The target is a molluscan version of late endosomal/lysosomal adaptor and MAPK and MTOR activator 5. Its binding site spans an exposed strand, a neighboring helix and nearby loops, which a 92-residue minibinder meets mainly with its third strand and first helix.

Target sequence: MERQLEKHLEETCRVPGISGALCADNNGLCLAARGCKPELAGHVASIAQQASQLHPNASTTPVICIESEGGSVLIKSENDVTMAMFKTPL

Starting binder: NVELKMESEIINGEEVQRTIVELPFVSIDITTTQPPEKIGEPLEKNLSRFILFLRAALPLIKLLLKGEGDEEEIEEVEKAVEEAIEIVKAMQ

This is the structural model for those sequences.
């Protein structure tokens, strides 16, 4: 399982513009990380949980995009796993 | 200064709803979808939940900005978030 997830993250990080990725469980435990620090898992999971609470009646889990000139992060939860993708400008 | 905007758009028969949070130097886009049977239903607004989201997001935002090495930007964002939190607390 972890090897399949790590392979998936490796493939994700090959997408142009993606500098790193991680997966977290509902408790903020890092399930896999590539190109980023595993300790970000707690922050990513907390953000996804609070975003879903903003729209408790929505039919889908939210997609969160945080953008700045220095970089961006895309976060989405599905099936009790939260994925984050990190982009930096070239 | 923190601004909250809500937008919606119909794409392929589904309502795509966006909550946009504007902070100094940072923007946050939270996107959900509603199925066709729920199109037109308003997004629930809850300022207390919005503040909880901001508290959860602030540590990652600070790390994202730290890559630039500009501590004034980080302090300005942190101040804006804390002021928004205090305003909401005073309303309760």
């Amino acid at each position: 399982m972890e090897r399949q997830l790590e392979k998936h993250l490796e493939e994700t990080c090959r997408v142009p513009g993606i500098s790193g990725a991680l997966c977290a469980d509902n408790n903020g435990l890092c399930l896999a990380a590539r190109g980023c620090k595993p300790e970000l898992a707690g922050h990513v999971a907390s953000i996804a949980q609070q975003a879903s609470q903003l729209h408790p009646n929505a039919s889908t889990t939210p997609v969160i995009c945080i953008e700045s000139e220095g970089g961006s992060v895309l976060i989405k939860s599905e099936n009790d796993v939260t994925m984050a993708m990190f982009k930096t400008p070239l | 200064n923190v601004e909250l905007k809500m937008e919606s758009e119909i794409i392929n028969g589904e309502e795509v709803q966006r909550t946009i949070v504007e902070l100094p130097f940072v923007s946050i886009d939270i996107t959900t979808t509603q199925p066709p049977e729920k199109i037109g239903e308003p997004l629930e607004k809850n300022l207390s939940r919005f503040i909880l989201f901001l508290r959860a997001a602030l540590p990652l935002i600070k790390l994202l900005l730290k890559g630039e090495g500009d501590e004034e930007e980080i302090e300005e964002v942190e101040k804006a978030v804390e002021e928004a939190i205090e305003i909401v607390k005073a309303m309760q």

All structures and binding effects here are computed, and would need confirming by experiment. Each round mutates the best design so far, and residues belong to the binder unless marked as the target's.

## Round 1: Leu43 and Leu52

Problem: Loop residue Leu43 has no steady contact, and helix residue Leu52 grazes target Gln50. With Leu43→Gln and Leu52→His, would binding suffer?

Solution: No, it is predicted to hold steady, so the starting design stays. Gln43 finds no lasting partner, and His52 only grazes the same glutamine.

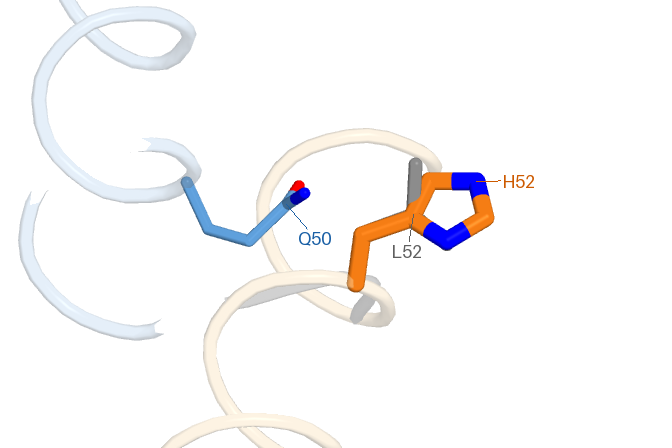
Leu52→His beside target Gln50, with the old side chain gray, the new one orange and the target blue. Throughout, dashed lines are the polar contacts of just the one model drawn; only those that persist from model to model count as bonds in the text.

## Round 2: Ser27

Problem: Ser27, in the third strand, pairs its backbone with target Glu67. Is the Ser27→Thr variant a stronger binder?

Solution: No, it is predicted to bind about as well, and is set aside. Threonine keeps the pairing, which needs no side-chain atoms.

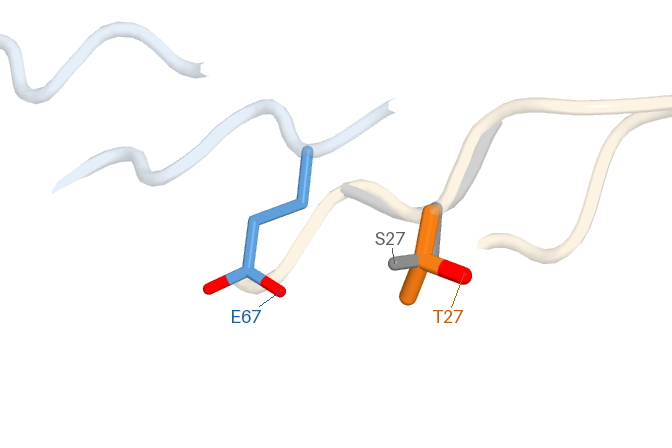
Ser27→Thr beside target Glu67.

## Round 3: Gln34

Problem: Gln34 ends the third strand, brushing target Ser59. Could Gln34→Phe weaken the interaction?

Solution: Unlikely; modelled binding stays similar, and glutamine remains. The ring packs against target His55, Asn57 and Ala58, but hydrogen bonds from Thr19 to target His55 and Thr33 to target Thr60 disappear, perhaps cancelling the gain.

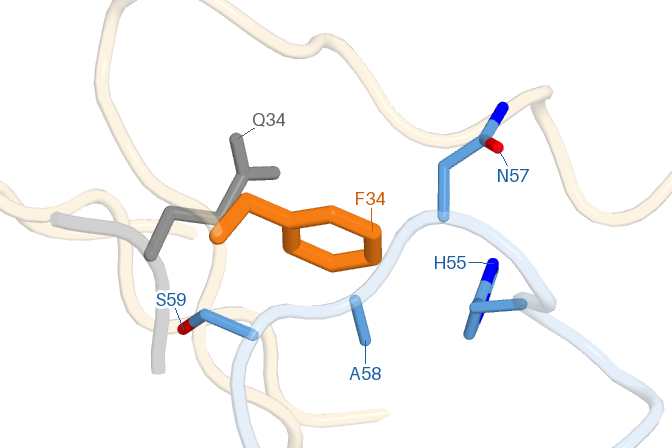
Gln34→Phe with target His55, Asn57, Ala58 and Ser59.

## Round 4: Leu43

Problem: Leu43 has no lasting hold on the target. Does Leu43→Phe outperform the best design so far?

Solution: No, they are predicted to perform alike, so leucine stays. Phenylalanine reaches from the loop to target His55, but that contact apparently adds little.

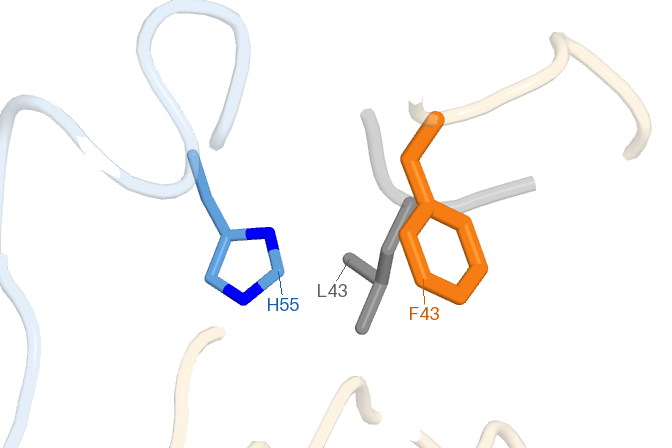
Leu43→Phe beside target His55.

## Round 5: Ile28 and Phe50

Problem: Strand residue Ile28 rests on target Ile66, while helix residue Phe50 skims target Leu54. Do Ile28→Arg and Phe50→Pro strengthen or weaken the complex?

Solution: They weaken it greatly in the prediction and are dropped. No reliable bound arrangement emerges. Arginine puts charge against a hydrophobic patch and proline tends to break helices, so either could be responsible.

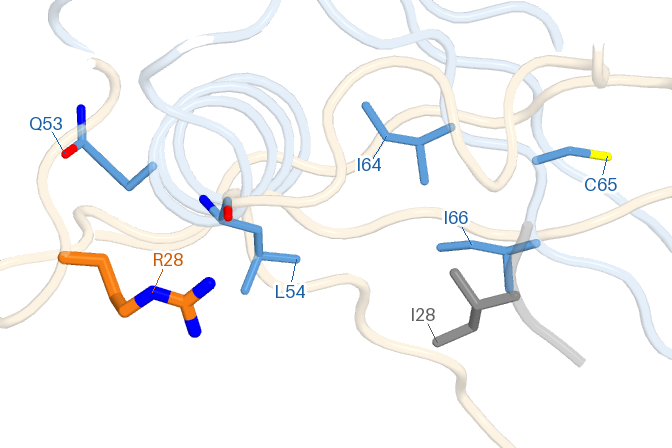
Ile28→Arg, overlaid on the earlier pose, near target Leu54, Ile64 and Ile66.

## Round 6: Ile30

Problem: Strand residue Ile30 sits against target Ile64. If Ile30→Trp were made, would binding suffer?

Solution: Yes, predicted binding suffers badly, so isoleucine stays. Tryptophan touches target Leu54, His55, Pro62 and Ile64, and hydrogen-bonds to the histidine. However, Thr19 loses its bond there, and Asp29 sits close to the like-charged target Glu67. The bulky ring probably distorts the fit.

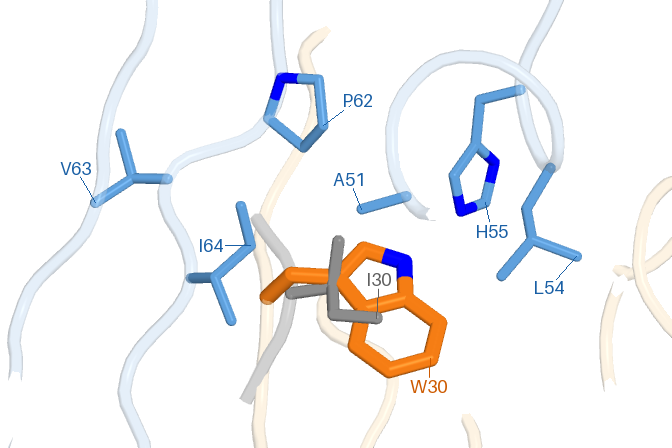
Ile30→Trp among target Leu54, His55, Pro62 and Ile64.

## Round 7: Asp29

Problem: Asp29 pairs its backbone with target Cys65. Is the Asp29→Met variant a stronger binder?

Solution: No, computed binding is about the same, and the mutation is not kept. The strand pairing survives, suggesting that the backbone matters more here than the side chain.

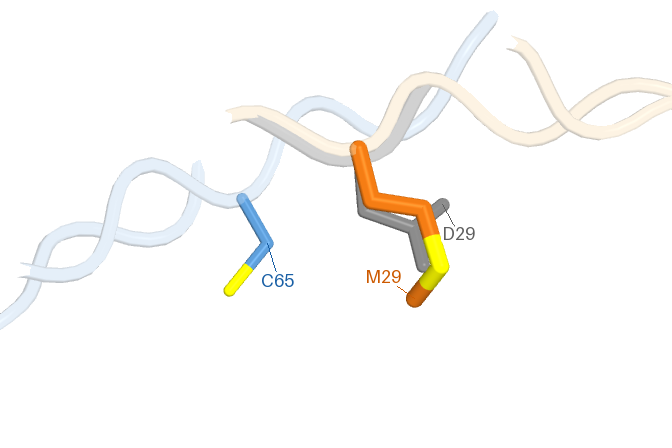
Asp29→Met beside target Cys65.

## Round 8: Glu68

Problem: Helix residue Glu68 lies against target Gly70. Could Glu68→Asp weaken the interaction?

Solution: Unlikely; it is expected to stay similar, and glutamate remains. The shorter acid still reaches that glycine, so the extra length seems dispensable.

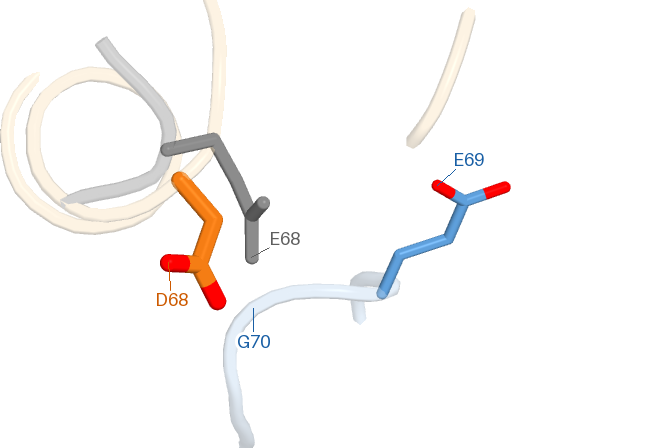
Glu68→Asp near target Glu69 and Gly70.

## Round 9: Pro35 and Leu52

Problem: Loop residue Pro35 brushes target Ser59, as Leu52 does target Gln50. Does a variant with Pro35→Arg and Leu52→Thr outperform the best design so far?

Solution: No, their predictions are alike, and neither mutation is kept. Arg35 remains at the fringe, while Thr52 settles against target Gln50 without evident benefit.

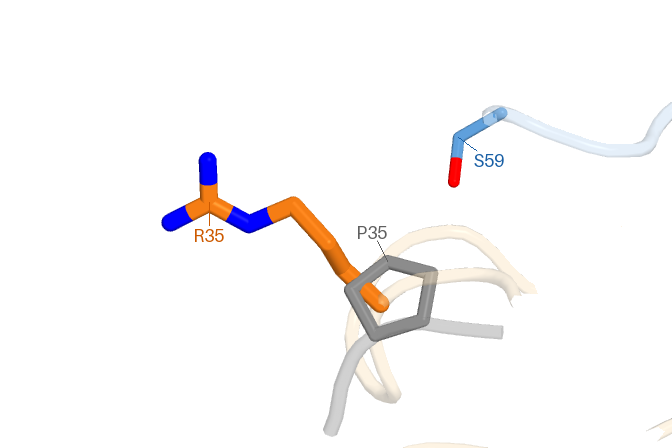
Pro35→Arg beside target Ser59.

## Round 10: Glu44

Problem: Loop residue Glu44 makes no consistent contact. Does Glu44→Ile strengthen or weaken the complex?

Solution: Neither, by prediction, so glutamate stays. Isoleucine also finds no steady partner, which likely leaves its hydrophobic surface unused.

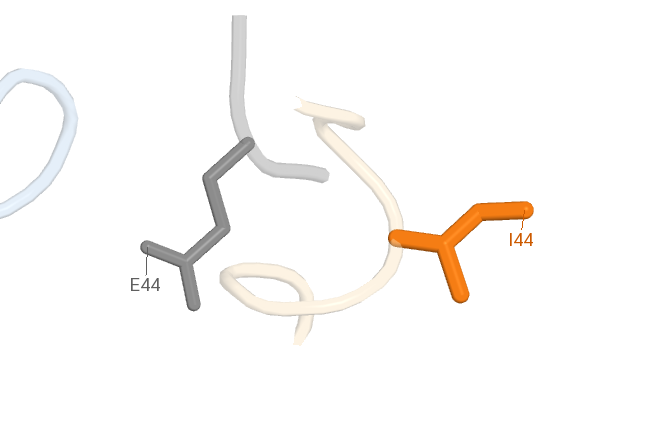
Glu44→Ile, with the old binder overlaid on the new pose and no target residue close enough to draw.

## Round 11: Ile28 and Thr32

Problem: Along the strand, Ile28 meets target Ile66, and Thr32 meets target His55, Ala58 and Pro62. With Ile28→Ser and Thr32→Val, would binding suffer?

Solution: Yes, predicted binding falls sharply, and both are dropped. The binder cannot be placed with confidence. As in round 5, losing hydrophobic Ile28 is a plausible cause, though neither round tests it alone.

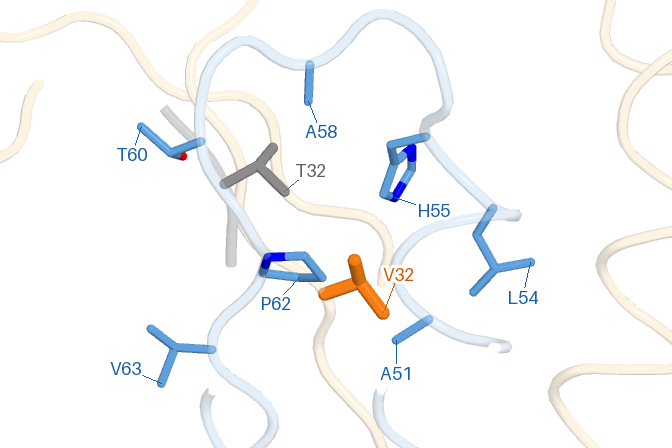
Thr32→Val, overlaid on the earlier pose, near target His55, Ala58 and Pro62.

## Round 12: Thr19 and Ser27

Problem: Thr19, in the second strand, hydrogen-bonds to target His55, and Ser27 pairs with target Glu67. Do Thr19→Val and Ser27→Pro make a stronger binder?

Solution: No, the variant is predicted to be far weaker and is discarded. Val19 loses the hydrogen bond. Pro27 keeps a backbone bond to target Glu67 and packs against it, but lacks an amide hydrogen and may strain the strand. The two effects cannot be separated.

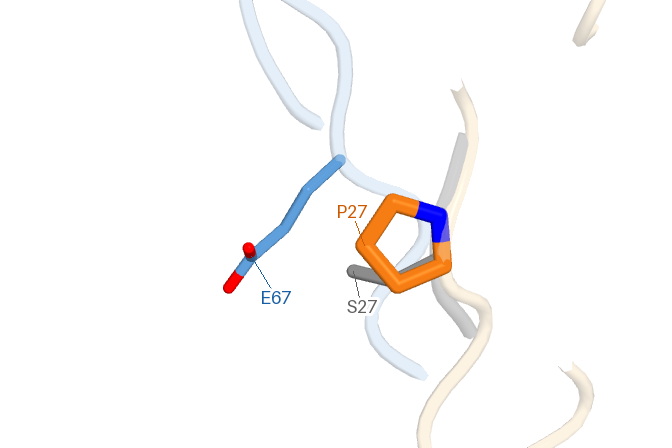
Ser27→Pro beside target Glu67.

## Round 13: Gly67

Problem: The binder's Gly67, late in the first helix, has no stable contact. Could Gly67→Glu weaken the interaction?

Solution: Unlikely; it is predicted to strengthen it, making this the best design so far. The glutamate packs against target Leu90, and Leu43 now meets target Leu54. Added reach may help, as may glutamate's greater preference for helices.

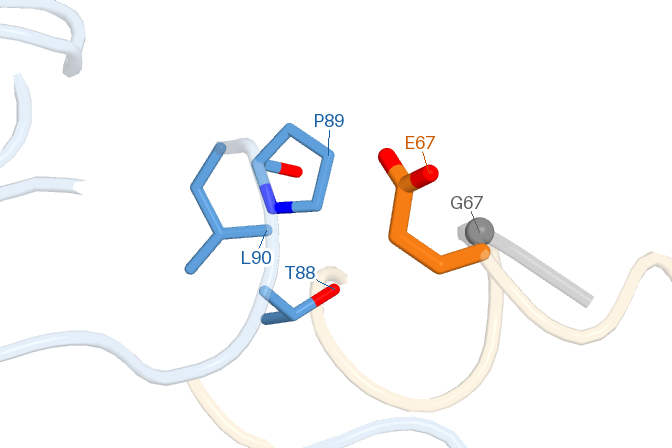
Gly67→Glu near target Thr88, Pro89 and Leu90.

## Round 14: Val26 and Asp29

Problem: On the strand, Val26 skims target Ile66, Glu67 and Ser68, and Asp29 pairs with target Cys65. Do Val26→Ile and Asp29→Thr together outperform the best design so far?

Solution: Yes, predicted binding improves, and both carry forward. Ile26 rests against target Ser68, Thr29 keeps the pairing, and the binder's Glu67 gains target Pro89. Fuller packing and threonine's liking for strands could each contribute.

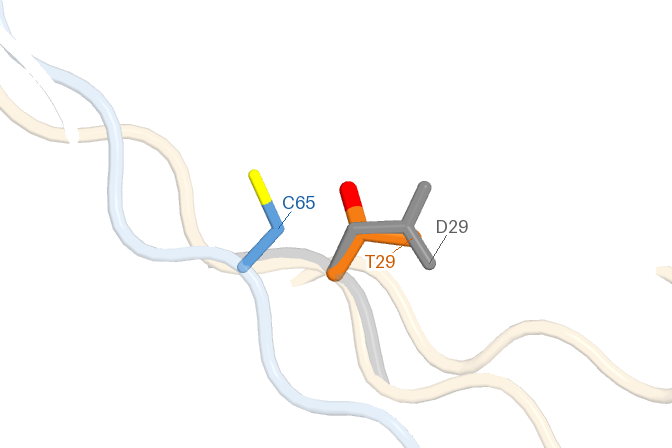
Asp29→Thr beside target Cys65.

## Round 15: Gln17

Problem: Gln17, in the second strand, lightly touches target His55. Does Gln17→His strengthen or weaken the complex?

Solution: Neither, in the model, so glutamine stays. Histidine makes the same glancing contact, probably too marginal to matter.

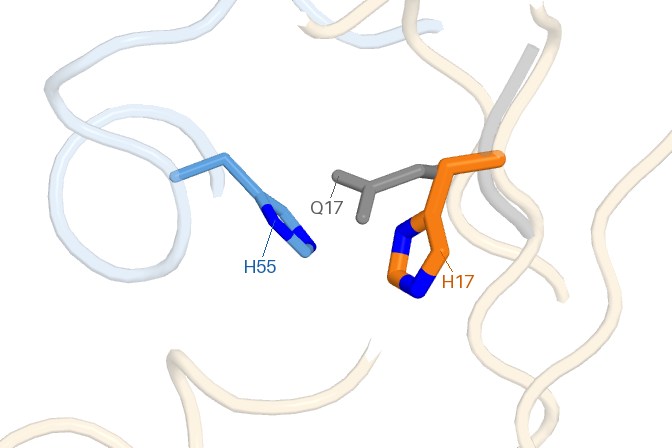
Gln17→His beside target His55.

## Round 16: Lys45

Problem: Loop residue Lys45 has no regular partner on the target. If Lys45→Phe were made, would binding suffer?

Solution: No, predicted binding actually improves, and the mutation is kept. Phe45 packs against target His55, which loses its bond to Thr19. Ile30 shifts from target Ile64 to target Leu54, and Gln34 hydrogen-bonds to target Ser59. Rings at positions 34 and 43 reach the same histidine without benefit in earlier designs, so placement seems to matter.

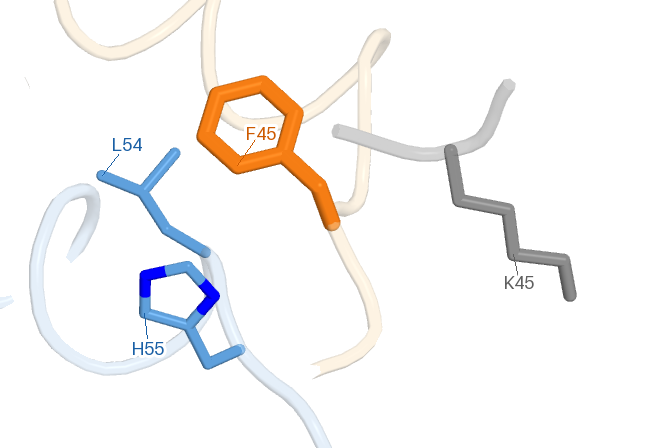
Lys45→Phe, with the old binder overlaid on the new pose, near target Leu54 and His55.

## Round 17: Thr29

Problem: Thr29 pairs its backbone with target Cys65. Is the Thr29→Val variant a stronger binder?

Solution: No, its expected binding is similar, so threonine stays. Valine has much the same branched shape and preserves the pairing, suggesting that the hydroxyl is optional.

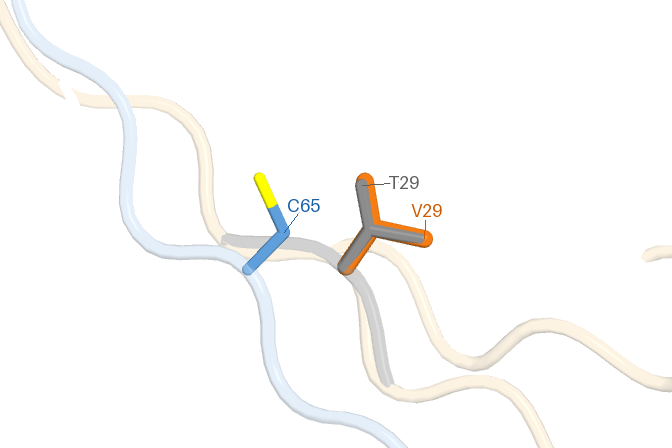
Thr29→Val beside target Cys65.

## Round 18: Pro59 and Leu63

Problem: In the helix, Pro59 leans on target His43, and Leu63 grazes target Leu40, His43 and Leu90. Could Pro59→Tyr and Leu63→Asp weaken the interaction?

Solution: Unlikely; predicted binding stays similar, and neither is kept. Tyr59 holds the histidine contact, while Asp63 forms a salt bridge with target Lys37 and packs against target Leu40. Lost packing at Phe53, Ala57 and Leu60 may offset these gains.

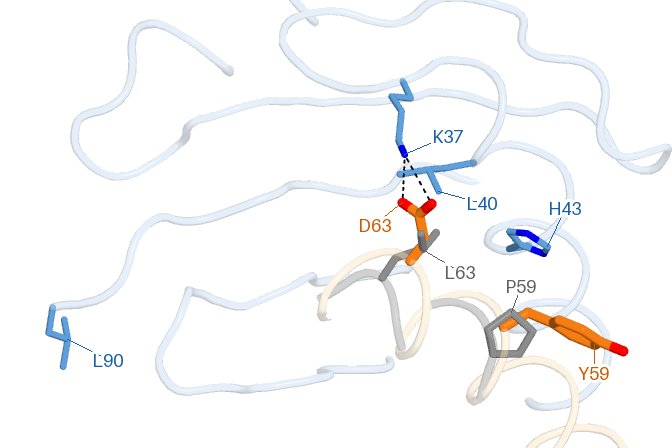
Pro59→Tyr and Leu63→Asp with target Lys37, Leu40, His43 and Leu90.

## Round 19: Ser27

Problem: Ser27 holds target Glu67 through its backbone. Does Ser27→His outperform the best design so far?

Solution: No, they are modelled to perform alike, and serine stays. Histidine keeps the pairing and adds packing against that glutamate, apparently to little effect.

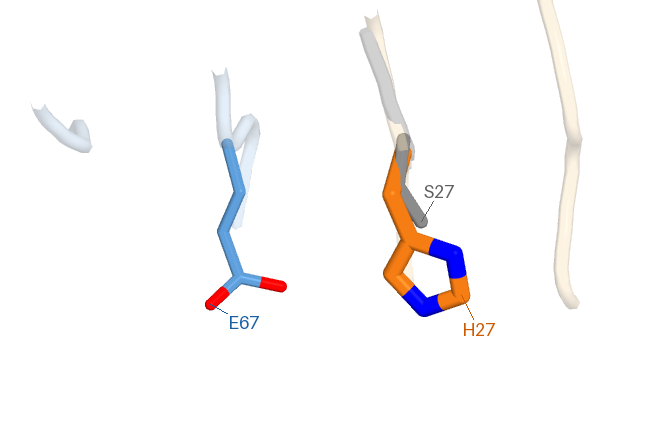
Ser27→His beside target Glu67.

## What the target wants

The best design overall comes from round 16. It carries Val26→Ile, Asp29→Thr, Lys45→Phe and Gly67→Glu, and is predicted to bind far better than the start, with a confidently modelled interface.

Final binder: NVELKMESEIINGEEVQRTIVELPFISITITTTQPPEKIGEPLEFNLSRFILFLRAALPLIKLLLKEEGDEEEIEEVEKAVEEAIEIVKAMQ

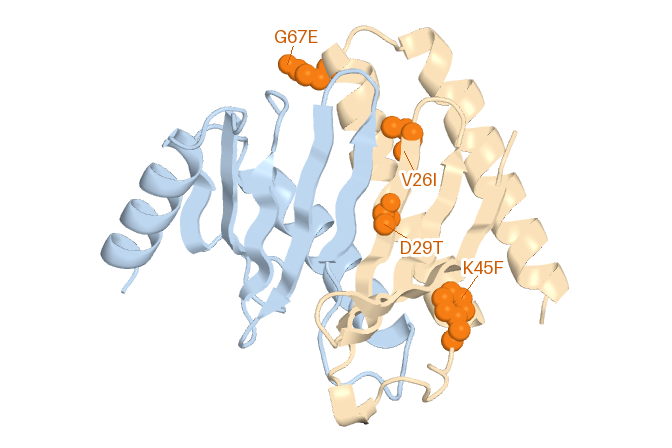
The final complex, with the target pale blue, the binder pale orange and side chains that differ from the start as orange spheres.

The predictions favor a regular strand whose positions 27, 29 and 31 pair with the backbone of target Glu67, Cys65 and Val63. Positions 27 and 29 accept several side chains. Between the pairing residues, mid-sized hydrophobic ones appear to fit: Ile28 against target Ile66, and Ile30 against target Leu54 and Pro62. On the helix, nonpolar Phe53, Ala56, Ala57 and Leu60 cover target Ile47, though no round varies them.

Around this core, the predictions favor an aromatic ring at 45 against target His55, glutamate at 67 against target Pro89 and Leu90, and Ile26 together with Thr29. They argue against a bulky ring at 30. On the evidence of paired mutations only, they also discourage polar or charged residues at 28 and proline at 27 or 50.